How do you grip a surface where acidic, basic and greasy side chains sit close together? Covering the greasy ones is rewarding, but every polar group stripped of its water needs a new partner. That is the problem for a nanobody facing the helices and loops of our target, the Drosophila melanogaster TBC1 domain family member whacked.

Here is the target: MATAPRSLDTISLCSTVSSCPDRNGFYGGFQRTDKPKEPLSKAQIIAREKKWLYMIDNWSIYMSKNYKKIRDRCRKGIPKSVRPKAWFYLSGAYLLKKKNPNVYNELLEKPGNPTTIEEIKKDKHRQFPFHEMFLDEQKVGQIELFNVLKAYSIYNPKVGFCQAQAPIAAFLLMHLPAEDAFWVFVSVCDVYLQDYFIPGLEVIQNDAGILEGLLKKTCPPVYRHLQKHKVEPLLYMTDWFLCAMTRTLPWETLLRVWDCFLAEGIRVIFKVALVIIGASLSRHKVRKTCTGLCETLAVLRSPEEHIVEEEFIINNMMRLNLRVEDFQIEHTRQKARRAKQKAQQEAESSGSGNGHRRNMPTL

And here is the starting nanobody: QVQLQESGGGLVQPGGSLRLSCAASGFTFSEYWMSWVRQAPGEGREWVSSISWSGGSTYYADSVKGRFTIARDNVKNTLYLLMDSLKSDDTAVYYCAKDTYSEYFLGDFDYWGQGTQVTVSS

Predicted structure:
Amino acid sequence: MATAPRSLDTISLCSTVSSCPDRNGFYGGFQRTDKPKEPLSKAQIIAREKKWLYMIDNWSIYMSKNYKKIRDRCRKGIPKSVRPKAWFYLSGAYLLKKKNPNVYNELLEKPGNPTTIEEIKKDKHRQFPFHEMFLDEQKVGQIELFNVLKAYSIYNPKVGFCQAQAPIAAFLLMHLPAEDAFWVFVSVCDVYLQDYFIPGLEVIQNDAGILEGLLKKTCPPVYRHLQKHKVEPLLYMTDWFLCAMTRTLPWETLLRVWDCFLAEGIRVIFKVALVIIGASLSRHKVRKTCTGLCETLAVLRSPEEHIVEEEFIINNMMRLNLRVEDFQIEHTRQKARRAKQKAQQEAESSGSGNGHRRNMPTL
Amino acid sequence: QVQLQESGGGLVQPGGSLRLSCAASGFTFSEYWMSWVRQAPGEGREWVSSISWSGGSTYYADSVKGRFTIARDNVKNTLYLLMDSLKSDDTAVYYCAKDTYSEYFLGDFDYWGQGTQVTVSS
Repeated sequence: MATAPRSLDTISLCSTVSSCPDRNGFYGGFQRTDKPKEPLSKAQIIAREKKWLYMIDNWSIYMSKNYKKIRDRCRKGIPKSVRPKAWFYLSGAYLLKKKNPNVYNELLEKPGNPTTIEEIKKDKHRQFPFHEMFLDEQKVGQIELFNVLKAYSIYNPKVGFCQAQAPIAAFLLMHLPAEDAFWVFVSVCDVYLQDYFIPGLEVIQNDAGILEGLLKKTCPPVYRHLQKHKVEPLLYMTDWFLCAMTRTLPWETLLRVWDCFLAEGIRVIFKVALVIIGASLSRHKVRKTCTGLCETLAVLRSPEEHIVEEEFIINNMMRLNLRVEDFQIEHTRQKARRAKQKAQQEAESSGSGNGHRRNMPTL
Repeated sequence: QVQLQESGGGLVQPGGSLRLSCAASGFTFSEYWMSWVRQAPGEGREWVSSISWSGGSTYYADSVKGRFTIARDNVKNTLYLLMDSLKSDDTAVYYCAKDTYSEYFLGDFDYWGQGTQVTVSS
């Protein structure tokens, strides 16, 4: 019973507020890192490391003239030894840091918004709770997590702090020194996930619509099942997208997805989501057991182990027949749909003397 | 100190009705999705119902749809579950649960009540 029973009383741990785990690979030994990959020889590993170091030394040339090679090498997986440096370059954080050499330290010296500071303090203890880096308040990891989140809240006061950002910052700190992690974090939040964390969270609502449209194209029987049972995408995809899969995927899969994500952007998150949704519900036998909303959400929120394995996710996201144009088409459809909804809301508000305060968006 | 305290459970005959309440304190109640989750003896937790932070959207498990009604009073910081047409299968401890993120429904609950026992005698 190595995979079913937990090593500790999880119910007891969950009843303790600050110790309830997020379960991103920290369920106390429920890890899939022991599954064999196709092994690379020592010579193959060294050759890949050399190619990566050469690309990093010539980064501007590769980005401007041979981006396809960068993308293809990310899809193969970045060697563990060079991954932190590769992520620093892929995200563009190296330029941000070079252009802003004192900004991180200056931000740390500022007091920050007291309410935001308290929110950060409450949330930082929940990130990777079984990882040694984040277990102890006095450990450098907890101090650095607080500092990165505080600095960002001052850097971009329009966002401040969103709880979904904490797992992203913690994940980066497991790979990078604090200032480097901060600049990758800025890039992820402000470029890759642009406007995701602005209060009201309207951008993720639009992306939920895009995901639904792409699902209709890529797996029509699953799309029809979700429509039949009124399973709206926000009910299952919000955590996947806001946290960039950091709370969703097993460790080795998460690393590979981020290798691709930092190279190719948000489309990778969409593709991974489509693989999870499609693979979880593609068999008619499974859809038969999903007789309603609750059963369908349970399957999507707890996908079978083989579905979230490294090779399955990477291979199947590359097999999806989705081009940049397919995303552009759906973006255009959602923009038009939102314009119609806004016009309808304005018509309803002008026709109602009493409903104005109640026209706030809901999730 | 987030606190959630359920009340209103009890013994009821099949076909009967109960109204559960959950008094909330220690957080801005009106900013969070709230849910009812139940646990029958010897079984895992089963999601029952959820309500949006404003009360504008409600969701129900198929096993309770049409029989249960979730509601909230953001002035009194209280969550409700009206249970009609109760069956023996509804026998469980009912928990009030707060979603982790303000305004989102993630199904990731950071605080739970102590639970209230509902028993439907056959």

Every structure and outcome you will meet is a computed prediction, untested by experiment. Numbering runs sequentially along each chain, with no antibody scheme. Changes are always in the binder, and each design is compared with its parent, the best so far.

We begin with p.Trp53Gly + p.Tyr104Trp, and the predicted verdict is neutral: binding is equally poor. CDR2 loses a large ring while a CDR3 ring grows, but neither molecule docks convincingly, so we have no contacts to compare. This design nevertheless becomes the parent.

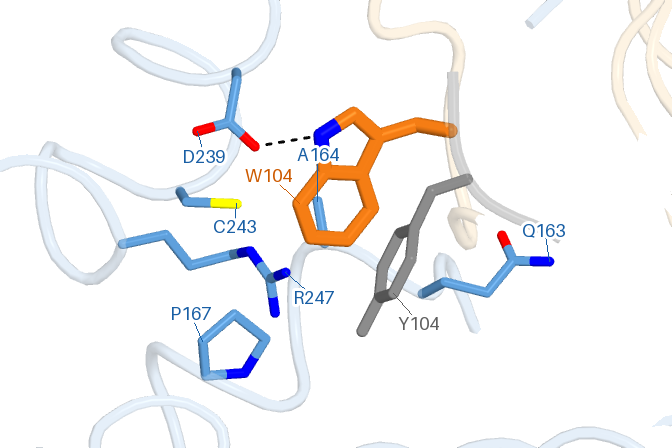
Here is p.Tyr104Trp, parent overlaid on the new pose, with the old side chain gray, the new one orange, and target residues including Gln163, Asp239 and Arg247 blue. Here and below, any dashes link polar atoms that lie close in one sampled model; the text goes by what most predictions agree on, which may be fewer bonds.

With p.Trp104Tyr + p.Phe105Tyr + p.Leu106Phe, the binder is predicted to hold the target just as poorly. This run of aromatic rings in CDR3 yields no reliable placement, and we keep the parent.

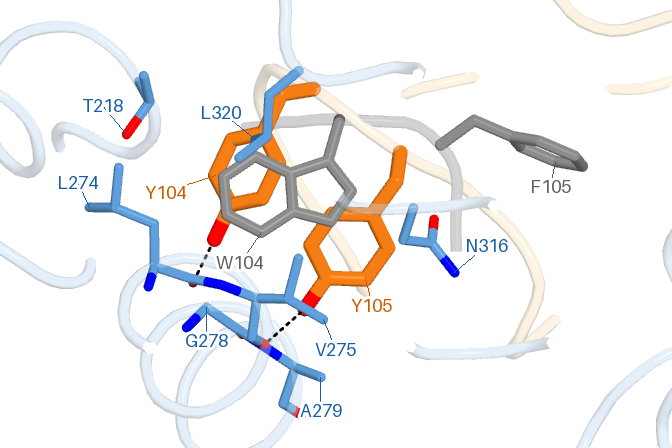
The overlay shows p.Trp104Tyr + p.Phe105Tyr with target Leu274, Val275 and Leu320.

Next comes p.Ser57Trp + p.Trp104Tyr, and the computed outcome is again equally poor binding. Adding bulk to CDR2 while trimming CDR3 leaves the pose uncertain, so the parent stays.

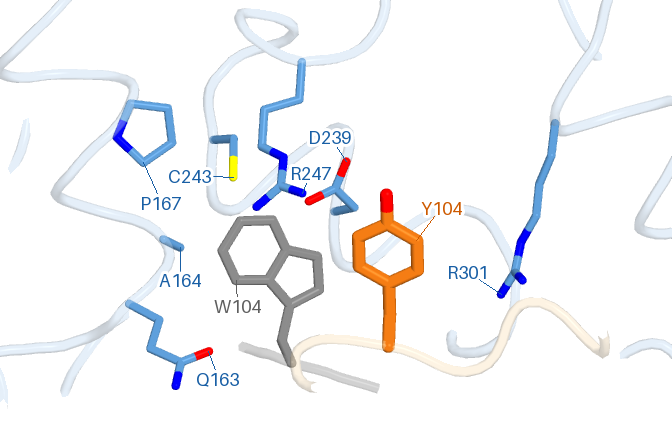
We see p.Trp104Tyr with target Gln163, Asp239 and Arg301.

For p.Tyr101Asp, the predicted verdict is stabilizing. We now have a credible pose, in which Asp101 of CDR3 just grazes target Arg126 and Arg247. A carboxylate plausibly suits that positive neighborhood, though such faint contact is a thin explanation. We carry Asp101 forward.

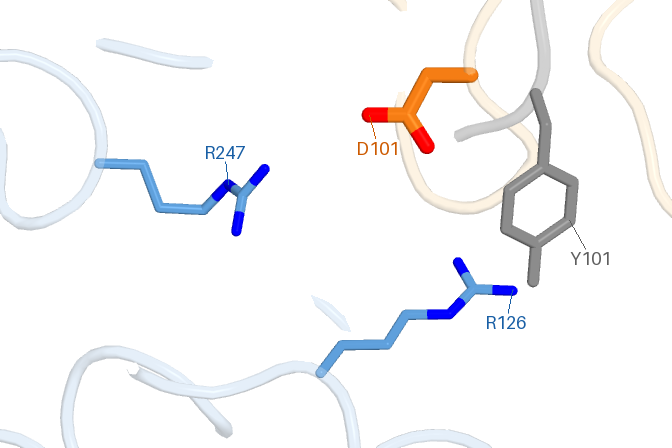
This is p.Tyr101Asp with target Arg126 and Arg247.

With p.Asp101Tyr + p.Trp104Tyr + p.Leu106Glu, the modelled grip is far weaker. In the parent, Leu106 rests against target Asp239, and its backbone hydrogen-bonds to target Arg301; now no pose is trustworthy. Glutamate might be repelled by that aspartate, but we cannot separate the three changes. We discard them.

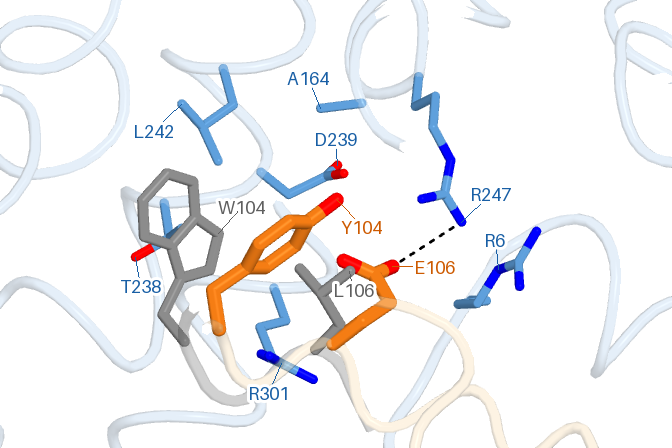
The overlay shows p.Trp104Tyr + p.Leu106Glu with target Asp239, Arg247 and Arg301.

Now we make p.Ser50Tyr + p.Asp101Tyr + p.Trp104Tyr, and the predicted outcome is a steep decline. Ser50 in CDR2 has no lasting target contact in the parent, and the new design has no dependable pose to tell us what a ring does there. The parent stands.

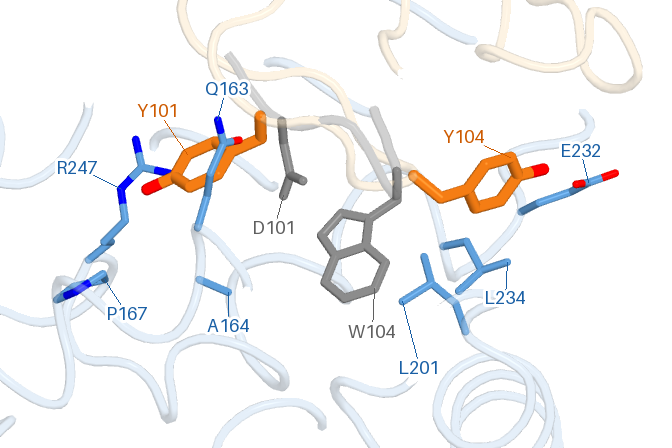
Here p.Asp101Tyr + p.Trp104Tyr is overlaid, with target Gln163, Leu201 and Arg247.

Take p.Asp101Tyr + p.Trp104Tyr + p.Leu106Thr: the computed verdict is strongly destabilizing. Small, polar threonine replaces the leucine lying against target Asp239, the pose becomes uncertain, and we keep the parent. These last three designs share both tyrosines, so we cannot single out threonine.

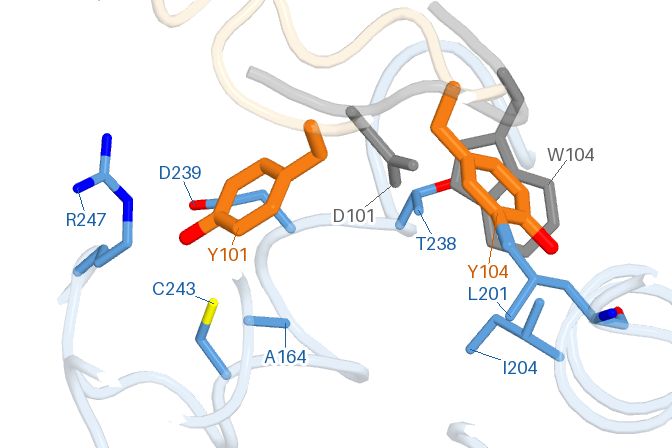
This overlay shows p.Asp101Tyr + p.Trp104Tyr with target Asp239, Cys243 and Arg247.

With p.Trp104Tyr, the binder is predicted to hold the target far more firmly. The tryptophan lies against target Gln163, Ala164, Pro167, Asp239, Cys243 and Arg247, hydrogen-bonding to the aspartate. Tyrosine gives up Pro167 and Asp239 but keeps the rest, and binder Asp101 now forms a salt bridge with target Arg247. Perhaps the smaller ring lets CDR3 settle better. Notice that a useful change can hide inside losing combinations. This is our new parent.

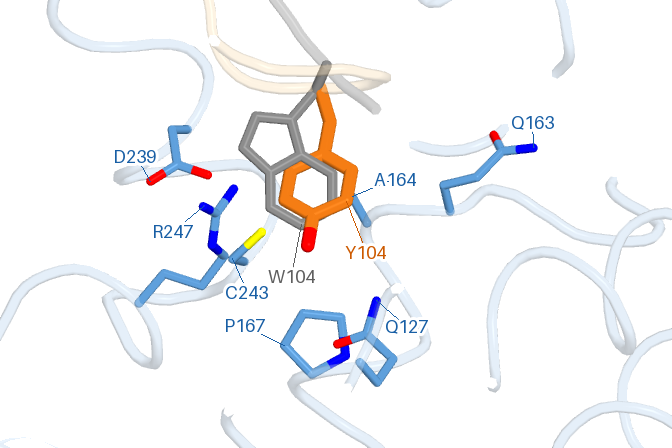
We see p.Trp104Tyr with target Gln163, Ala164, Cys243 and Arg247.

We turn to p.Gly53Tyr + p.Asp101Tyr, and the outcome is a large fall in predicted binding. The carboxylate that pairs with target Arg247 is gone, as is any convincing pose. Binder Gly53 has no steady contact to lose, though a ring there could restrict CDR2. Neither change is kept.

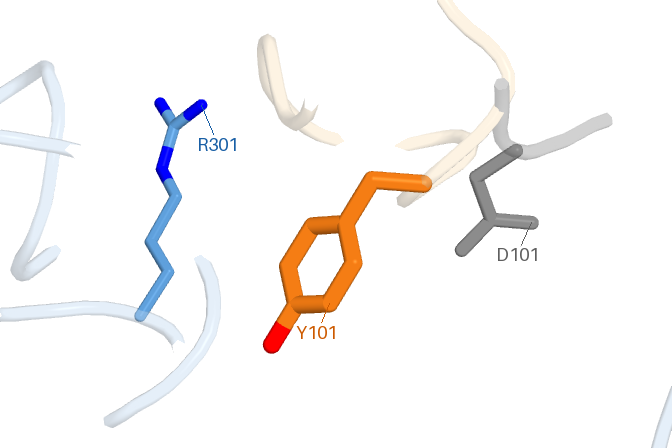
The overlay shows p.Asp101Tyr with target Arg301.

For p.Ser57Tyr + p.Thr58Lys + p.Asp101Tyr, the modelled verdict is strongly destabilizing. In the parent's CDR2, Ser57 nestles against target Gly200 and Leu201, hydrogen-bonding to the glycine backbone, while Thr58 brushes target Gln205. Tyrosine may be too bulky for that loop, but the salt bridge goes too, and no reliable pose remains. The parent stays.

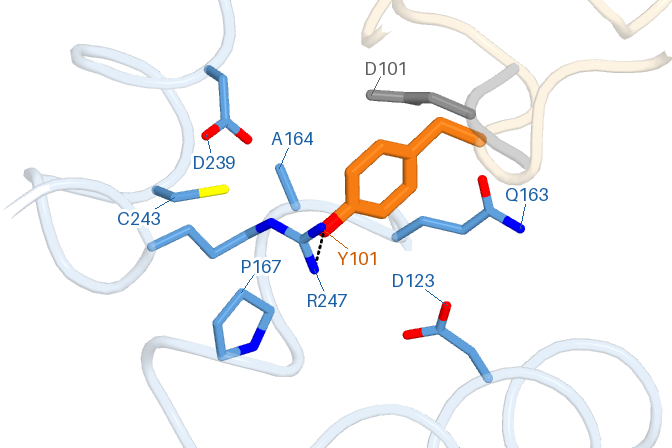
Here p.Asp101Tyr is overlaid, with target Asp123, Gln163 and Arg247.

With p.Lys98Arg + p.Asp101Tyr, the binder is expected to hold the target more firmly. Tyr101 trades the salt bridge for packing against target Arg126, whose flat guanidinium group can suit an aromatic ring. The pose shifts: binder Ser102 and the Glu103 backbone gain hydrogen bonds to target Gln163, and binder Tyr104 gains one to target Asp239, while some packing on target Leu201, Ile204 and Cys243 is lost.

Neither lysine nor arginine at 98, at the base of CDR3, steadily touches the target. Arginine may help shape the loop, but this design does not isolate it. Both changes go forward.

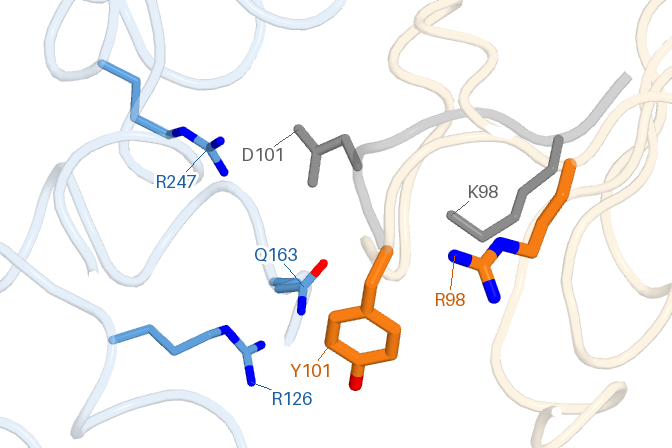
This is p.Lys98Arg + p.Asp101Tyr with target Arg126, Gln163 and Arg247.

Next comes p.Arg98Lys + p.Phe105Asp + p.Leu106Phe, and the predicted outcome is little change. In the parent, Phe105 covers target Leu234 and Leu235. In the shifted pose, Phe106 takes over that job and keeps the backbone hydrogen bond to target Arg301. Binder Asp105 forms a salt bridge with that arginine but sits near the like charge of target Asp239. Gains and losses seem to cancel, and we retain the parent.

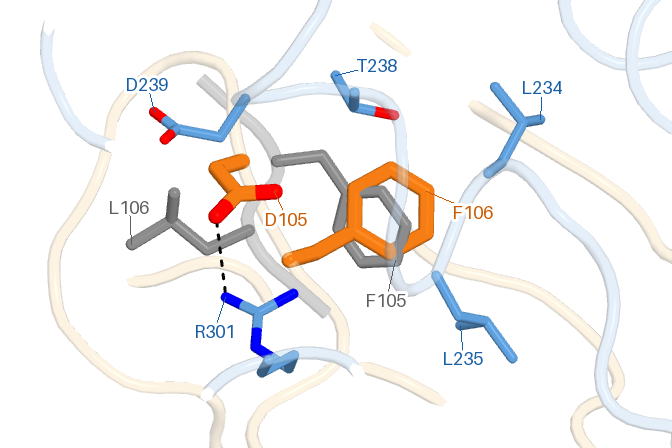
We see p.Phe105Asp + p.Leu106Phe with target Leu234, Leu235, Asp239 and Arg301.

Take p.Gly56Arg + p.Ser57Tyr + p.Arg98Lys: the predicted verdict is strongly destabilizing. The parent's Gly56 makes no lasting contact, and its Ser57 only skims target Gly200, yet the new design cannot be placed with confidence. Crowding in CDR2 or the loss of Arg98 could be responsible. We set it aside.

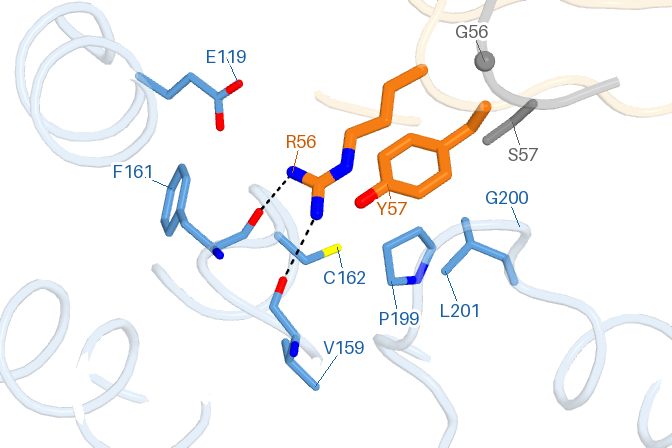
Here is p.Gly56Arg + p.Ser57Tyr with target Pro199, Gly200 and Leu201.

With p.Tyr59Phe + p.Asp62Lys, the modelled grip is about as firm. Lacking the hydroxyl, Phe59 in CDR2 loses a hydrogen bond to the backbone of target Leu201, but lies against that residue and still meets target Gln205 and Leu234. In the framework, Asp62 pairs with target Arg337 near the like charge of target Glu232; Lys62 instead pairs with target Glu212 and has Arg337 as its like-charged neighbor. The pose shifts, apparently exchanging one compromise for another, and the parent stays.

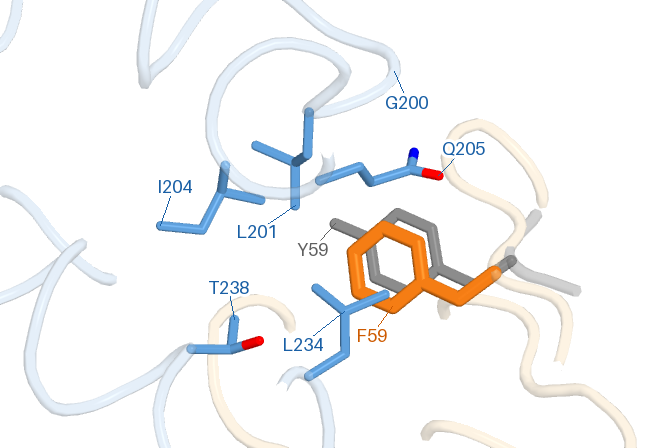
This is p.Tyr59Phe with target Leu201, Gln205 and Leu234.

Now we make p.Arg98Lys + p.Glu103Asp, and the computed outcome is a steep decline. Glu103 in CDR3 leans on target Gln163 and hydrogen-bonds to it through the backbone. In a shifted pose, the shorter aspartate pairs with target Arg247 but approaches target Asp123, and binder Ser102 also loses its bond to Gln163. Repulsion and lost hydrogen bonds may outweigh the new salt bridge, though Lys98 could contribute. We keep the parent.

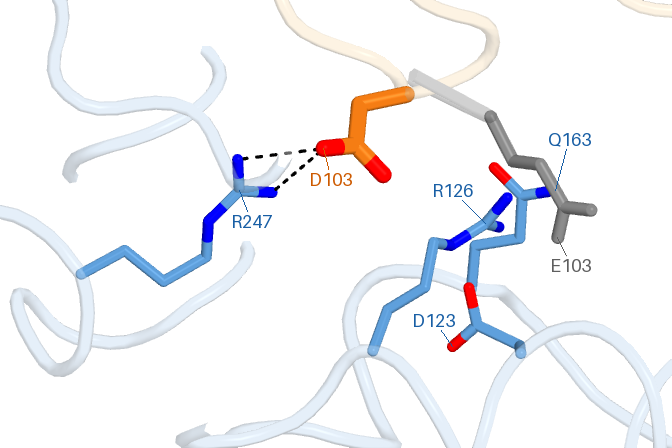
The overlay shows p.Glu103Asp with target Asp123, Gln163 and Arg247.

With p.Arg98Lys + p.Leu106Tyr, the binder is predicted to hold the target far less firmly. The leucine's place beside target Asp239 and Arg301 gives way to an uncertain pose. Both Lys98 and a ring at 106 are tolerated in the earlier design with Asp105, so bulk alone is no explanation; the hydroxyl or the neighboring residue may matter. The parent stands.

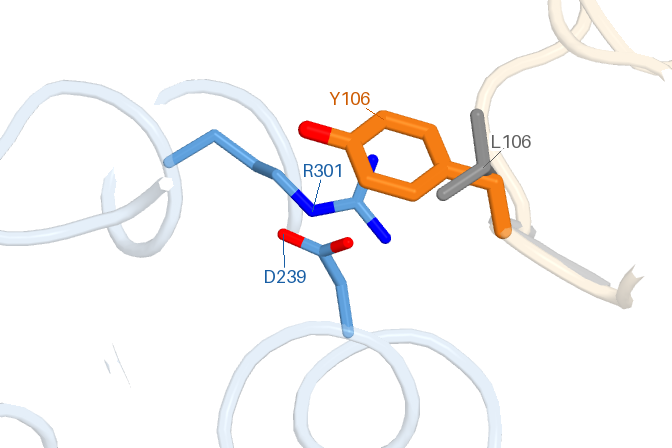
We see p.Leu106Tyr with target Asp239 and Arg301.

Our best design, then, is the one produced by p.Lys98Arg + p.Asp101Tyr: QVQLQESGGGLVQPGGSLRLSCAASGFTFSEYWMSWVRQAPGEGREWVSSISGSGGSTYYADSVKGRFTIARDNVKNTLYLLMDSLKSDDTAVYYCARDTYSEYFLGDFDYWGQGTQVTVSS

It is predicted to bind far better than the start, with moderate confidence in the interface. Because positions 101 and 104 have returned to tyrosine, the net difference is just p.Trp53Gly + p.Lys98Arg. Neither residue is among the interface contacts, so their effect is presumably indirect, perhaps through loop shape or relief of crowding.

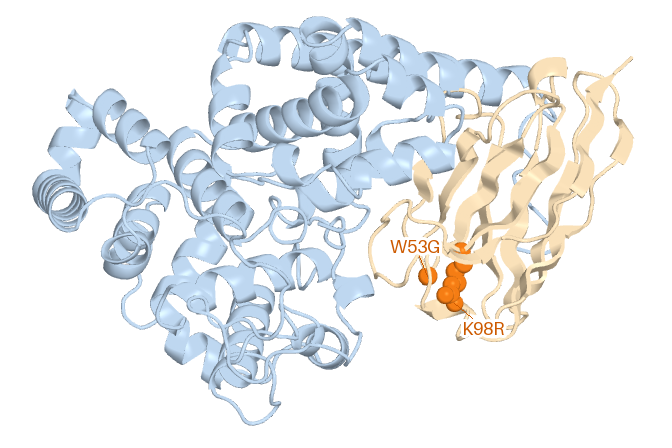
The whole final complex shows the target in pale blue, the binder in pale orange, and side chains that differ from the start as orange spheres.

So what does this target want? The predictions favor an interface centered on CDR3. At binder position 104, they prefer tyrosine to tryptophan, at least alongside Asp101, for the surface around target Gln163, Ala164 and Arg247. Position 101 can offer the target's arginines an aspartate or, in the Arg98 design, a tyrosine. Binder Ser102 and Glu103 supply hydrogen bonds to target Gln163, a phenylalanine at 105 or 106 covers target Leu234 and Leu235, and the loop's backbone engages target Arg301.

Around that core, the models accept either tyrosine or phenylalanine at binder position 59. The framework helps too, with Glu43 and Glu46 pairing with target Lys230, Trp47 lying on target Leu235, and Trp112 on target Cys294.

The predictions disfavor designs with bulky residues at binder positions 50, 53, 56 or 57, a shortened acid at 103, or glutamate, threonine or tyrosine at 106. Each of those comes with other changes, so treat them as cautions to test one at a time.